The target is an SprT-like domain-containing protein from Gammaproteobacteria.

Target sequence: MKLNDFEVLVSKPVYEKLVVEYGFLKQWRIDFDHAKKRAGMCQLEGKKISLSRHHISQNSVEMVTDTLLHEYAHAIAFELYQERGHGIVWQKIALTIGAKPKATGRFNLPDAPWALVHQCPKSKNIELLAYRYRRNKKITQFFLIGKPETKGELQYLSRDEYEAHLFLKSQTS

Starting nanobody, numbered sequentially: QVQLVESGGGLVQVGGSLRLSCVVSGSTISGHPIGWYRQAPGKRREMVADILPDDSLLYAGSVKGRFTISRDNAKKTSYLQMNNVKPEDTGVYYCRLVKGDQYWGQGTQVTVSS

Computed backbone of the complex, before any changes:
């Protein structure tokens, strides 16, 4: 959708519906960011919802509305129940307000090209830790939290290399 | 205008039971979140149990299986049945209604003694 249409088509209708029951939402603010790997974020202590301009520009009114409702569900869960994350409280609130009760939505963002992995030097097993848009050139100085002996065992694979590893693993198990 | 009045608190022995009541005046309760919170001395107020607008129930992990929340919409009353009480259940119990604003009662003291 066009960013200029966001307020009229998404933000205002959602806010006016929710604020009737959840008056504390009057204290919350919406801003925009340039995130490529997330659609939105809820900053609980700052009472702020941030939405990706990339997500808004590349997705339908329906998908952008679901993203905003997802973030409002976090605000409501925090304000009423002091709950964080996507647990059962968030899920129930999400259903109540018409958001999908899933931690992530499907949206049009580029895939992160790098897989950060840990490879055990003995078994050669590879564990995915995260996908990244950028590599850390000093990755050999890092280790798994609580396991300093893993220093130098972290590396990046391209997404294609990692997926090729998963295919080979599925053939041998 | 909207008022919540808790009752049923008191002294109870470990393993005993109490039933708390919250009577709401000046508003309906059907379709609105209503629940119970508690505050022990020196601690923050915490959720004990809540009824969501779709009538689904939330419980704190520490009370699940021991406490039961219910409501009677016609009587504008919420109930908290406290069974098998423990020393850590001691505190002031507050009723809360969410209807635009958050409305709180003045609280009722529950003291669990050995």
């Amino acid at each position: 959708m066009k960013l200029n249409d966001f307020e009229v088509l998404v933000s205002k209708p959602v806010y006016e519906k929710l604020v009737v029951e959840y008056g504390f939402l009057k204290q919350w603010r919406i801003d925009f960011d340039h995130a490529k790997k997330r659609a939105g974020m809820c900053q609980l202590e700052g009472k702020k919802i941030s939405l990706s301009r990339h997500h808004i520009s590349q997705n339908s009114v329906e998908m952008v509305t679901d993203t905003l409702l997802h973030e409002y569900a976090h605000a409501i869960a925090f304000e009423l129940y002091q709950e964080r994350g996507h647990g059962i409280v968030w899920q129930k609130i999400a259903l109540t307000i018409g958001a999908k009760p899933k931690a992530t939505g499907r949206f049009n963002l580029p895939d992160a090209p790098w897989a950060l992995v840990h490879q055990c030097p003995k078994s050669k097993n590879i564990e995915l830790l995260a996908y990244r848009y950028r590599r850390n050139k000093k990755i050999t100085q890092f280790f798994l939290i609580g396991k300093p002996e893993t220093k130098g065992e972290l590396q990046y694979l391209s997404r294609d290399e990692y997926e090729a590893h998963l295919f080979l693993k599925s053939q041998t198990s | 205008q909207v008022q919540l009045v808790e009752s049923g608190g008191g002294l109870v022995q470990v393993g005993g039971s109490l039933r708390l009541s919250c009577v709401v005046s000046g508003s309906t309760i059907s379709g609105h979140p209503i629940g119970w919170y508690r505050q022990a001395p020196g601690k923050r107020r915490e959720m004990v149990a809540d009824i969501l607008p779709d009538d689904s129930l939330l419980y704190a992990g520490s009370v699940k299986g021991r406490f039961t929340i219910s409501r009677d919409n016609a009587k504008k009353t919420s109930y908290l049945q406290m069974n098998n009480v423990k020393p850590e259940d001691t505190g002031v119990y507050y009723c809360r209604l969410v209807k635009g604003d958050q409305y709180w009662g003045q609280g009722t003291q529950v003291t669990v003694s050995s």

All structures and binding effects here are predictions from computer models, not measurements.

## Trial 1: Position 32

What does His32Tyr do in the binder's CDR1 loop?

Result: The variant is expected to be a much weaker binder than the starting design. His32 hydrogen-bonds to target Glu21, whereas tyrosine finds no lasting contact. Its longer side chain probably cannot place a donor where histidine does.

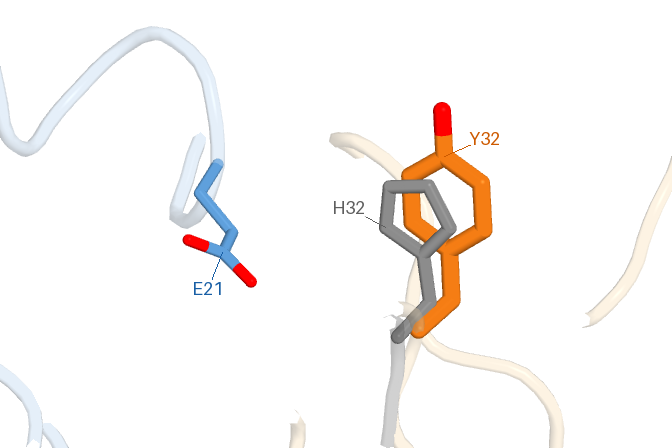
His32Tyr near Glu21, with the old side chain gray, the new one orange and target residues blue. Throughout, dashed lines are the polar contacts of just the one model drawn; the discussion ignores those that don't recur across predictions.

## Trial 2: Position 96

Can lysine stand in for arginine in CDR3, as Arg96Lys?

Result: A weaker binder is expected. Both residues hydrogen-bond to the backbone of target Leu80, but only arginine also packs against that leucine. Its broad, flat tip may offer a surface that lysine lacks.

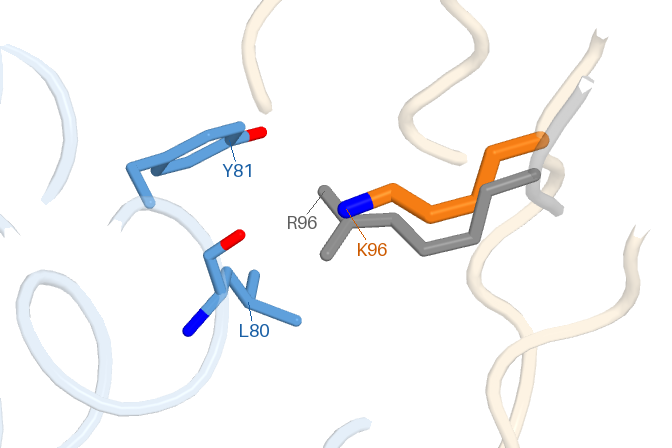
Arg96Lys beside target Leu80 and Tyr81.

## Trial 3: Positions 32 and 33

How does CDR1 respond to His32Leu/Pro33Gly?

Result: This pair is expected to weaken binding. Leucine cannot keep the hydrogen bond to target Glu21, and glycine gives up proline's faint contact with Glu21 and Tyr81. Binder Met47 and Asp54 gain contacts with target Tyr81 and Thr96 respectively, apparently without making up the loss. The starting design remains the working design.

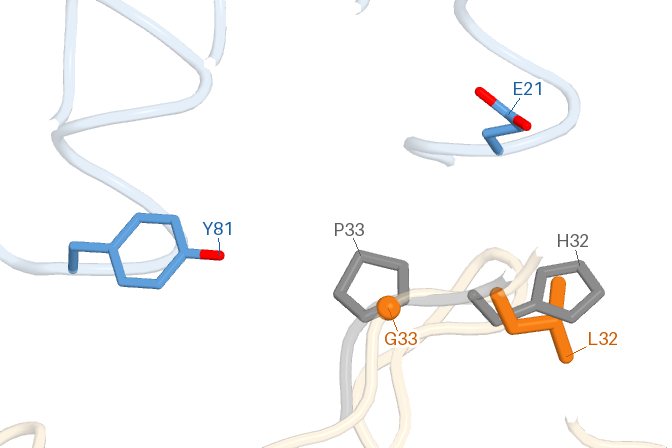
His32Leu/Pro33Gly near target Glu21 and Tyr81.

## Trial 4: Position 99

What follows from Lys99Arg in CDR3?

Result: The variant is expected to be a stronger binder and becomes the working design. Lysine only grazes target Glu21, and arginine likewise grazes Val20 and Glu21. Over in CDR2, binder Asp54 now packs against target Thr96. These small changes do not clearly explain the gain.

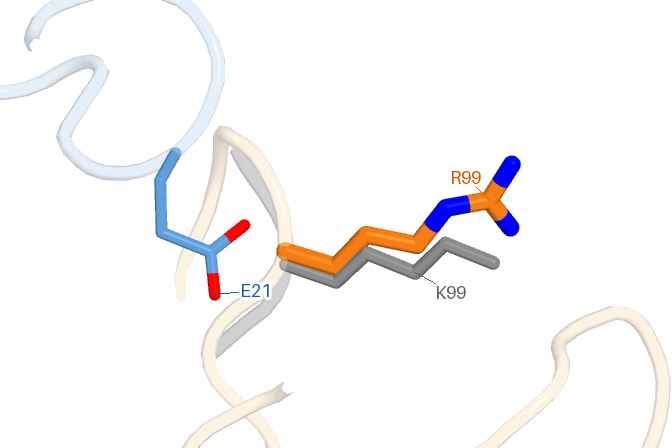
Lys99Arg near target Glu21.

## Trial 5: Positions 96 and 100

What happens to CDR3 with Arg96Pro/Gly100Lys?

Result: Expected binding falls sharply, and the variant cannot be placed reliably on the target. In the working design, Arg96 holds target Leu80, while Gly100 forms backbone hydrogen bonds with target Val20, Glu21 and Gly23. Proline cannot donate arginine's hydrogen bond, and lysine might disturb the backbone pairing. Either could be responsible.

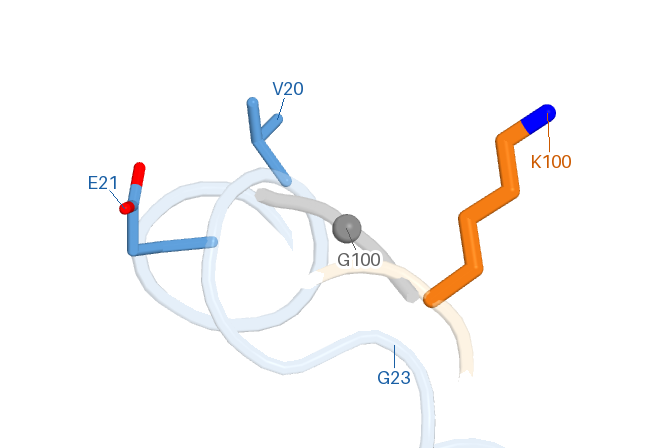
Gly100Lys beside target Val20, Glu21 and Gly23.

## Trial 6: Positions 50 and 102

What does Asp50Asn/Gln102Lys do across CDR2 and CDR3?

Result: The variant is expected to be a far weaker binder, and its position on the target is uncertain. Asp50 hydrogen-bonds to and packs against target Tyr81, and Gln102 rests on target Leu80. Asparagine may be a poorer partner for the tyrosine hydroxyl, or lysine's charge may sit badly beside leucine.

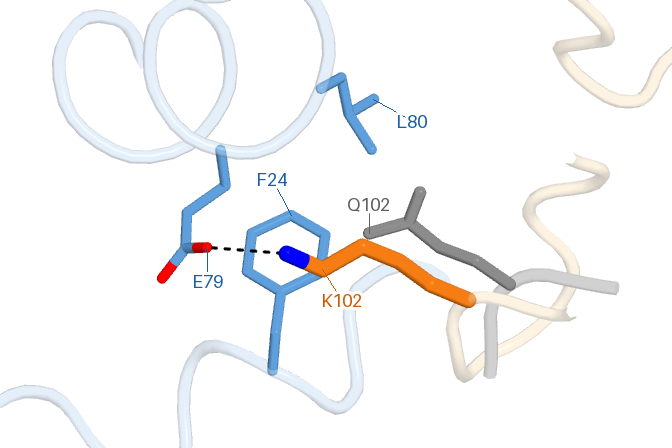
Gln102Lys near target Phe24, Glu79 and Leu80.

## Trial 7: Positions 54 and 99

How does Asp54Asn/Arg99Lys, in CDR2 and CDR3, compare?

Result: A stronger binder is expected, and this becomes the working design. Asn54 packs against target Thr96 as aspartate does, and residue 99 still only brushes target Val20 and Glu21. With Lys99 restored, Asp54Asn is the sole difference from the start, so the gain over that design belongs to asparagine. A neutral amide may be easier to tuck against threonine than a charge.

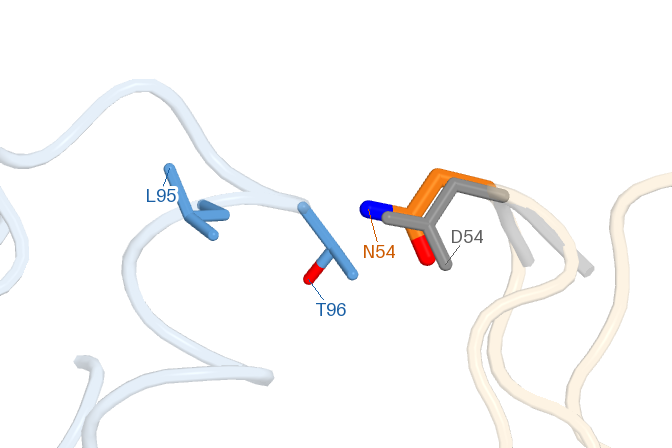
Asp54Asn beside target Leu95 and Thr96.

## Trial 8: Positions 52 and 98

What is the effect of Leu52Glu/Val98Ala, again spanning CDR2 and CDR3?

Result: This is expected to be a much weaker binder, with no dependable model of the complex. Leu52 lies against target Lys92 and Thr96, and Val98 against target Tyr22 and Leu80. Glutamate puts a charge into one packed site while alanine shrinks the side chain at the other, so both plausibly cost nonpolar contact.

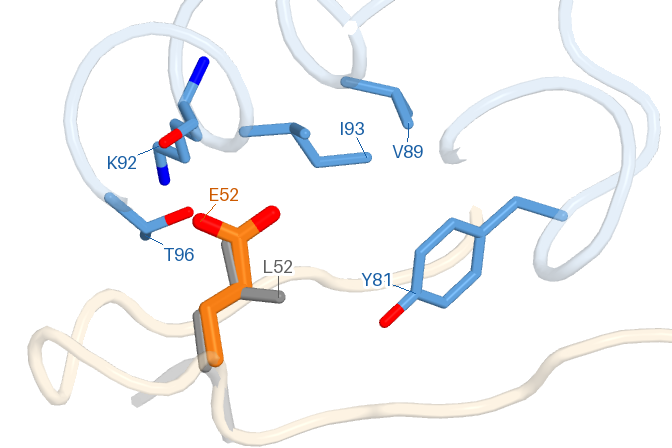
Leu52Glu, laid onto the earlier design's pose, with target Tyr81, Val89, Lys92, Ile93 and Thr96.

## Trial 9: Positions 53 and 99

What comes of pairing CDR2 and CDR3 substitutions in Pro53Val/Lys99Arg?

Result: Binding is expected to weaken. Valine packs against target Thr96 just as proline does, and Arg99 stays at the fringe of target Val20 and Glu21, so the contacts offer no explanation. Since Lys99Arg alone was favorable earlier, losing proline's hold on the loop shape is a possible cause, though the background now differs.

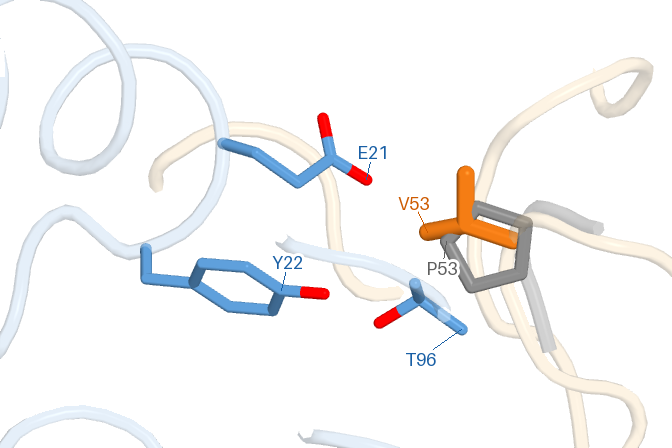
Pro53Val with target Glu21, Tyr22 and Thr96.

## Trial 10: Positions 54 and 57

How does CDR2 take Asn54Ser/Leu57Tyr?

Result: The variant is expected to be a weaker binder. Serine trades asparagine's packing against target Thr96 for a hydrogen bond, while residue 57 keeps its backbone hydrogen bond to target Lys92. The smaller serine may cover Thr96 less well, but the tyrosine could also be the cause.

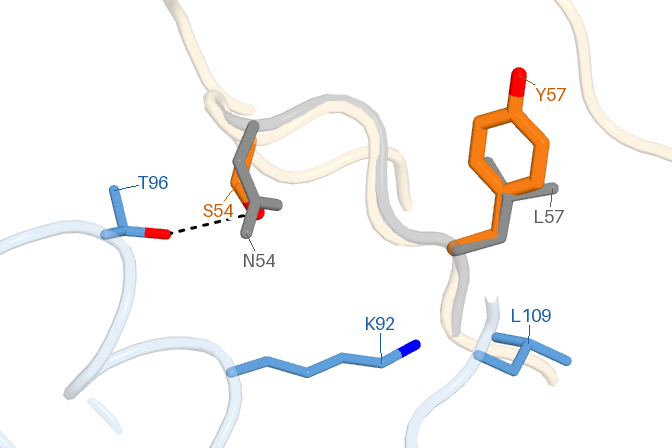
Asn54Ser/Leu57Tyr near target Lys92, Thr96 and Leu109, with the old binder laid onto the new pose.

## Trial 11: Positions 31 and 33

What does Gly31Asp/Pro33Leu change in CDR1?

Result: Expected binding is about the same, and the working design stays. Residue 31 only skims target Glu21 either way. Proline lightly touches target Glu21, Tyr22 and Tyr81, and leucine is similarly loose against Glu21, Leu80 and Tyr81. Binder Pro53 loses its packing on target Thr96, with little apparent net effect.

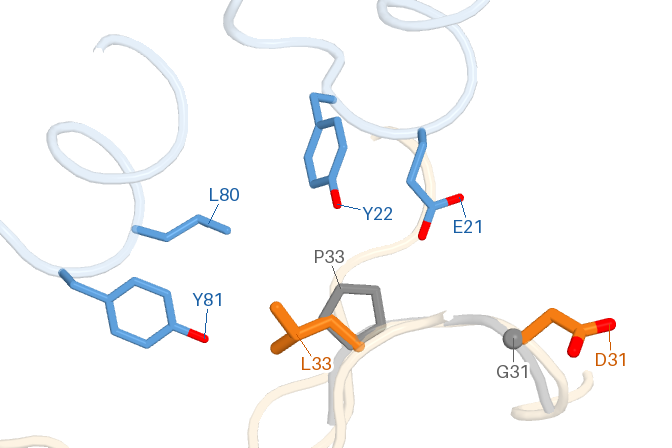
Gly31Asp/Pro33Leu near target Glu21, Tyr22, Leu80 and Tyr81.

## Trial 12: Positions 33 and 100

What happens when Pro33His/Gly100Tyr puts aromatic rings into CDR1 and CDR3?

Result: The variant is expected to be a stronger binder and becomes the working design. Where proline made only glancing contact, His33 hydrogen-bonds to target Tyr22 and Tyr81 and packs against both, as well as Leu80.

Tyr100 keeps the backbone hydrogen bonds to target Glu21 and Gly23, though not Val20. It adds packing against target Val19 and Gly23 and a hydrogen bond to Lys26. Binder Asn54 also gains a hydrogen bond to target Thr96. Both rings seem to supply surface and polar partners together, but neither is tested alone.

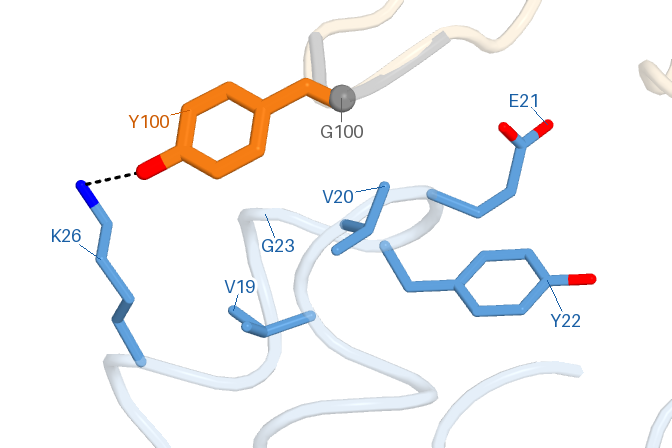
Gly100Tyr beside target Val19, Val20, Glu21, Tyr22, Gly23 and Lys26.

## Trial 13: Positions 52 and 100

How do CDR2 and CDR3 fare with Leu52Gly/Tyr100Phe?

Result: A weaker binder is expected. Glycine loses leucine's packing, now against target Lys92 and Ile93. Phenylalanine keeps the ring packing and backbone pairing but, lacking a hydroxyl, only leans on target Lys26. Binder Asn54 also lets go of target Thr96, and His33 stops packing against target Tyr81, although binder Leu58 picks up target Ile88. Either substitution could drive the decline.

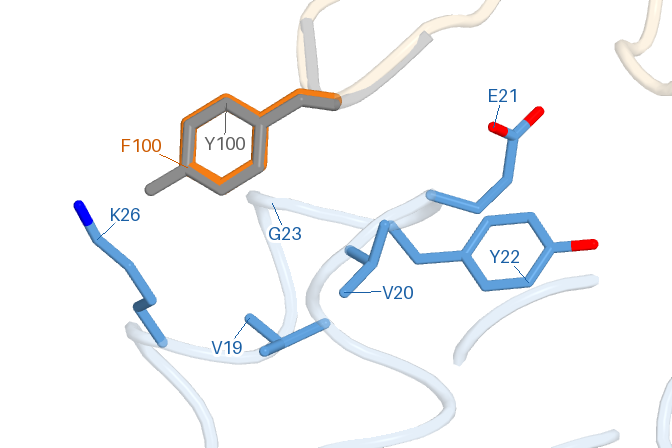
Tyr100Phe beside target Val19, Val20, Glu21, Tyr22, Gly23 and Lys26.

## Trial 14: Position 98

Does the extra carbon of Val98Ile matter in CDR3?

Result: Expected binding is essentially unchanged, so valine stays. Val98 now packs against target Leu80, and isoleucine reaches Tyr22 as well. The site seems to accommodate either branched, nonpolar residue.

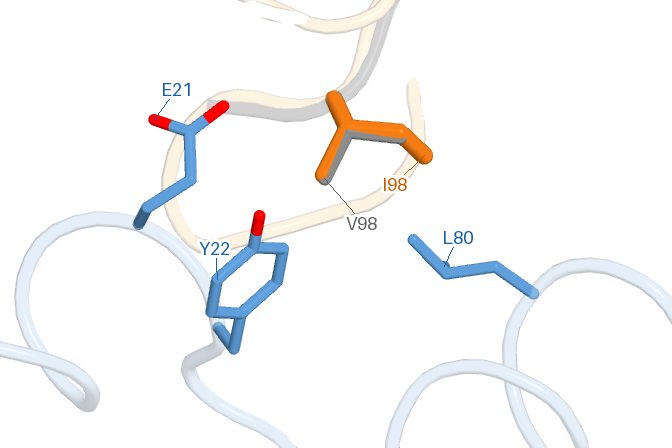
Val98Ile near target Glu21, Tyr22 and Leu80.

## Trial 15: Position 33

What does His33Glu do in CDR1?

Result: The variant is expected to be a far weaker binder, and its placement becomes unreliable. His33 nests among target Tyr22, Leu80 and Tyr81. Glutamate has no ring to pack there and would bring negative charge near target Glu21. Uncharged proline and leucine were both tolerated, which suggests the charge is the larger problem.

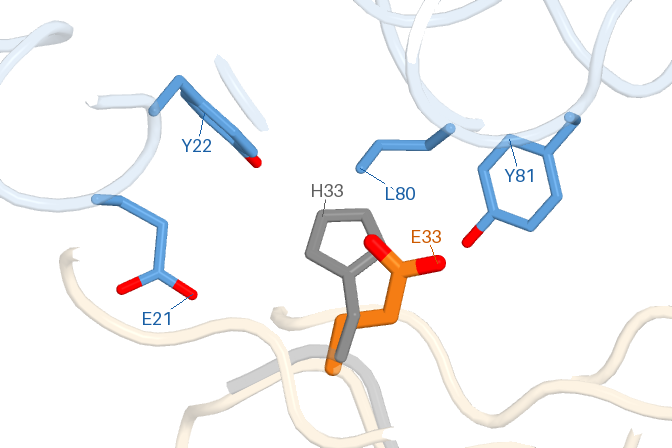
His33Glu, laid onto the earlier design's pose, with target Glu21, Tyr22, Leu80 and Tyr81.

## The final design

The best design overall comes from trial 12. It carries Pro33His/Asp54Asn/Gly100Tyr, has a confidently modelled interface, and is expected to be a much stronger binder than the start.

Final sequence: QVQLVESGGGLVQVGGSLRLSCVVSGSTISGHHIGWYRQAPGKRREMVADILPNDSLLYAGSVKGRFTISRDNAKKTSYLQMNNVKPEDTGVYYCRLVKYDQYWGQGTQVTVSS

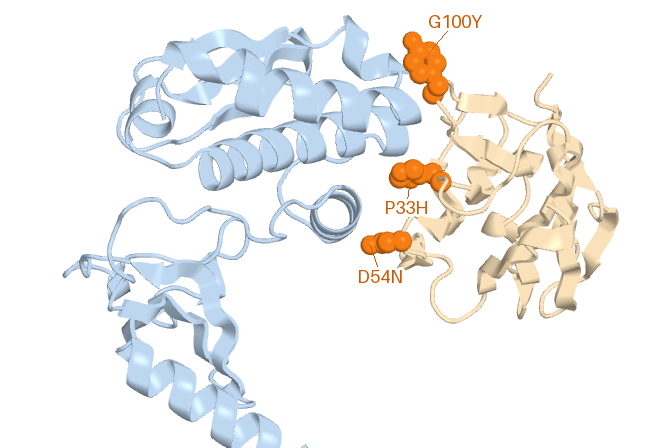
The final complex, with the target pale blue, the binder pale orange and side chains that differ from the start as orange spheres.

## What this target wants

Around target Tyr22, Leu80 and Tyr81, the predictions favor side chains that combine packing with hydrogen bonding: binder His33, Asp50 and Arg96. Framework Tyr37 and Met47 support them, along with Gln102 and a valine or isoleucine at 98.

Along the target stretch from Val19 to Lys26, they favor binder His32 as a partner for Glu21, and backbone pairing at position 100, where tyrosine also reaches Lys26. On the target helix bearing Lys92 and Thr96, they favor nonpolar binder Leu52, Pro53 and Leu58, with a neutral asparagine at 54.

The single substitutions argue against tyrosine at binder position 32, lysine at 96 and glutamate at 33. With less certainty, the paired ones argue against shrinking or charging Leu52, putting proline at 96, or disturbing Asp50 and Gln102.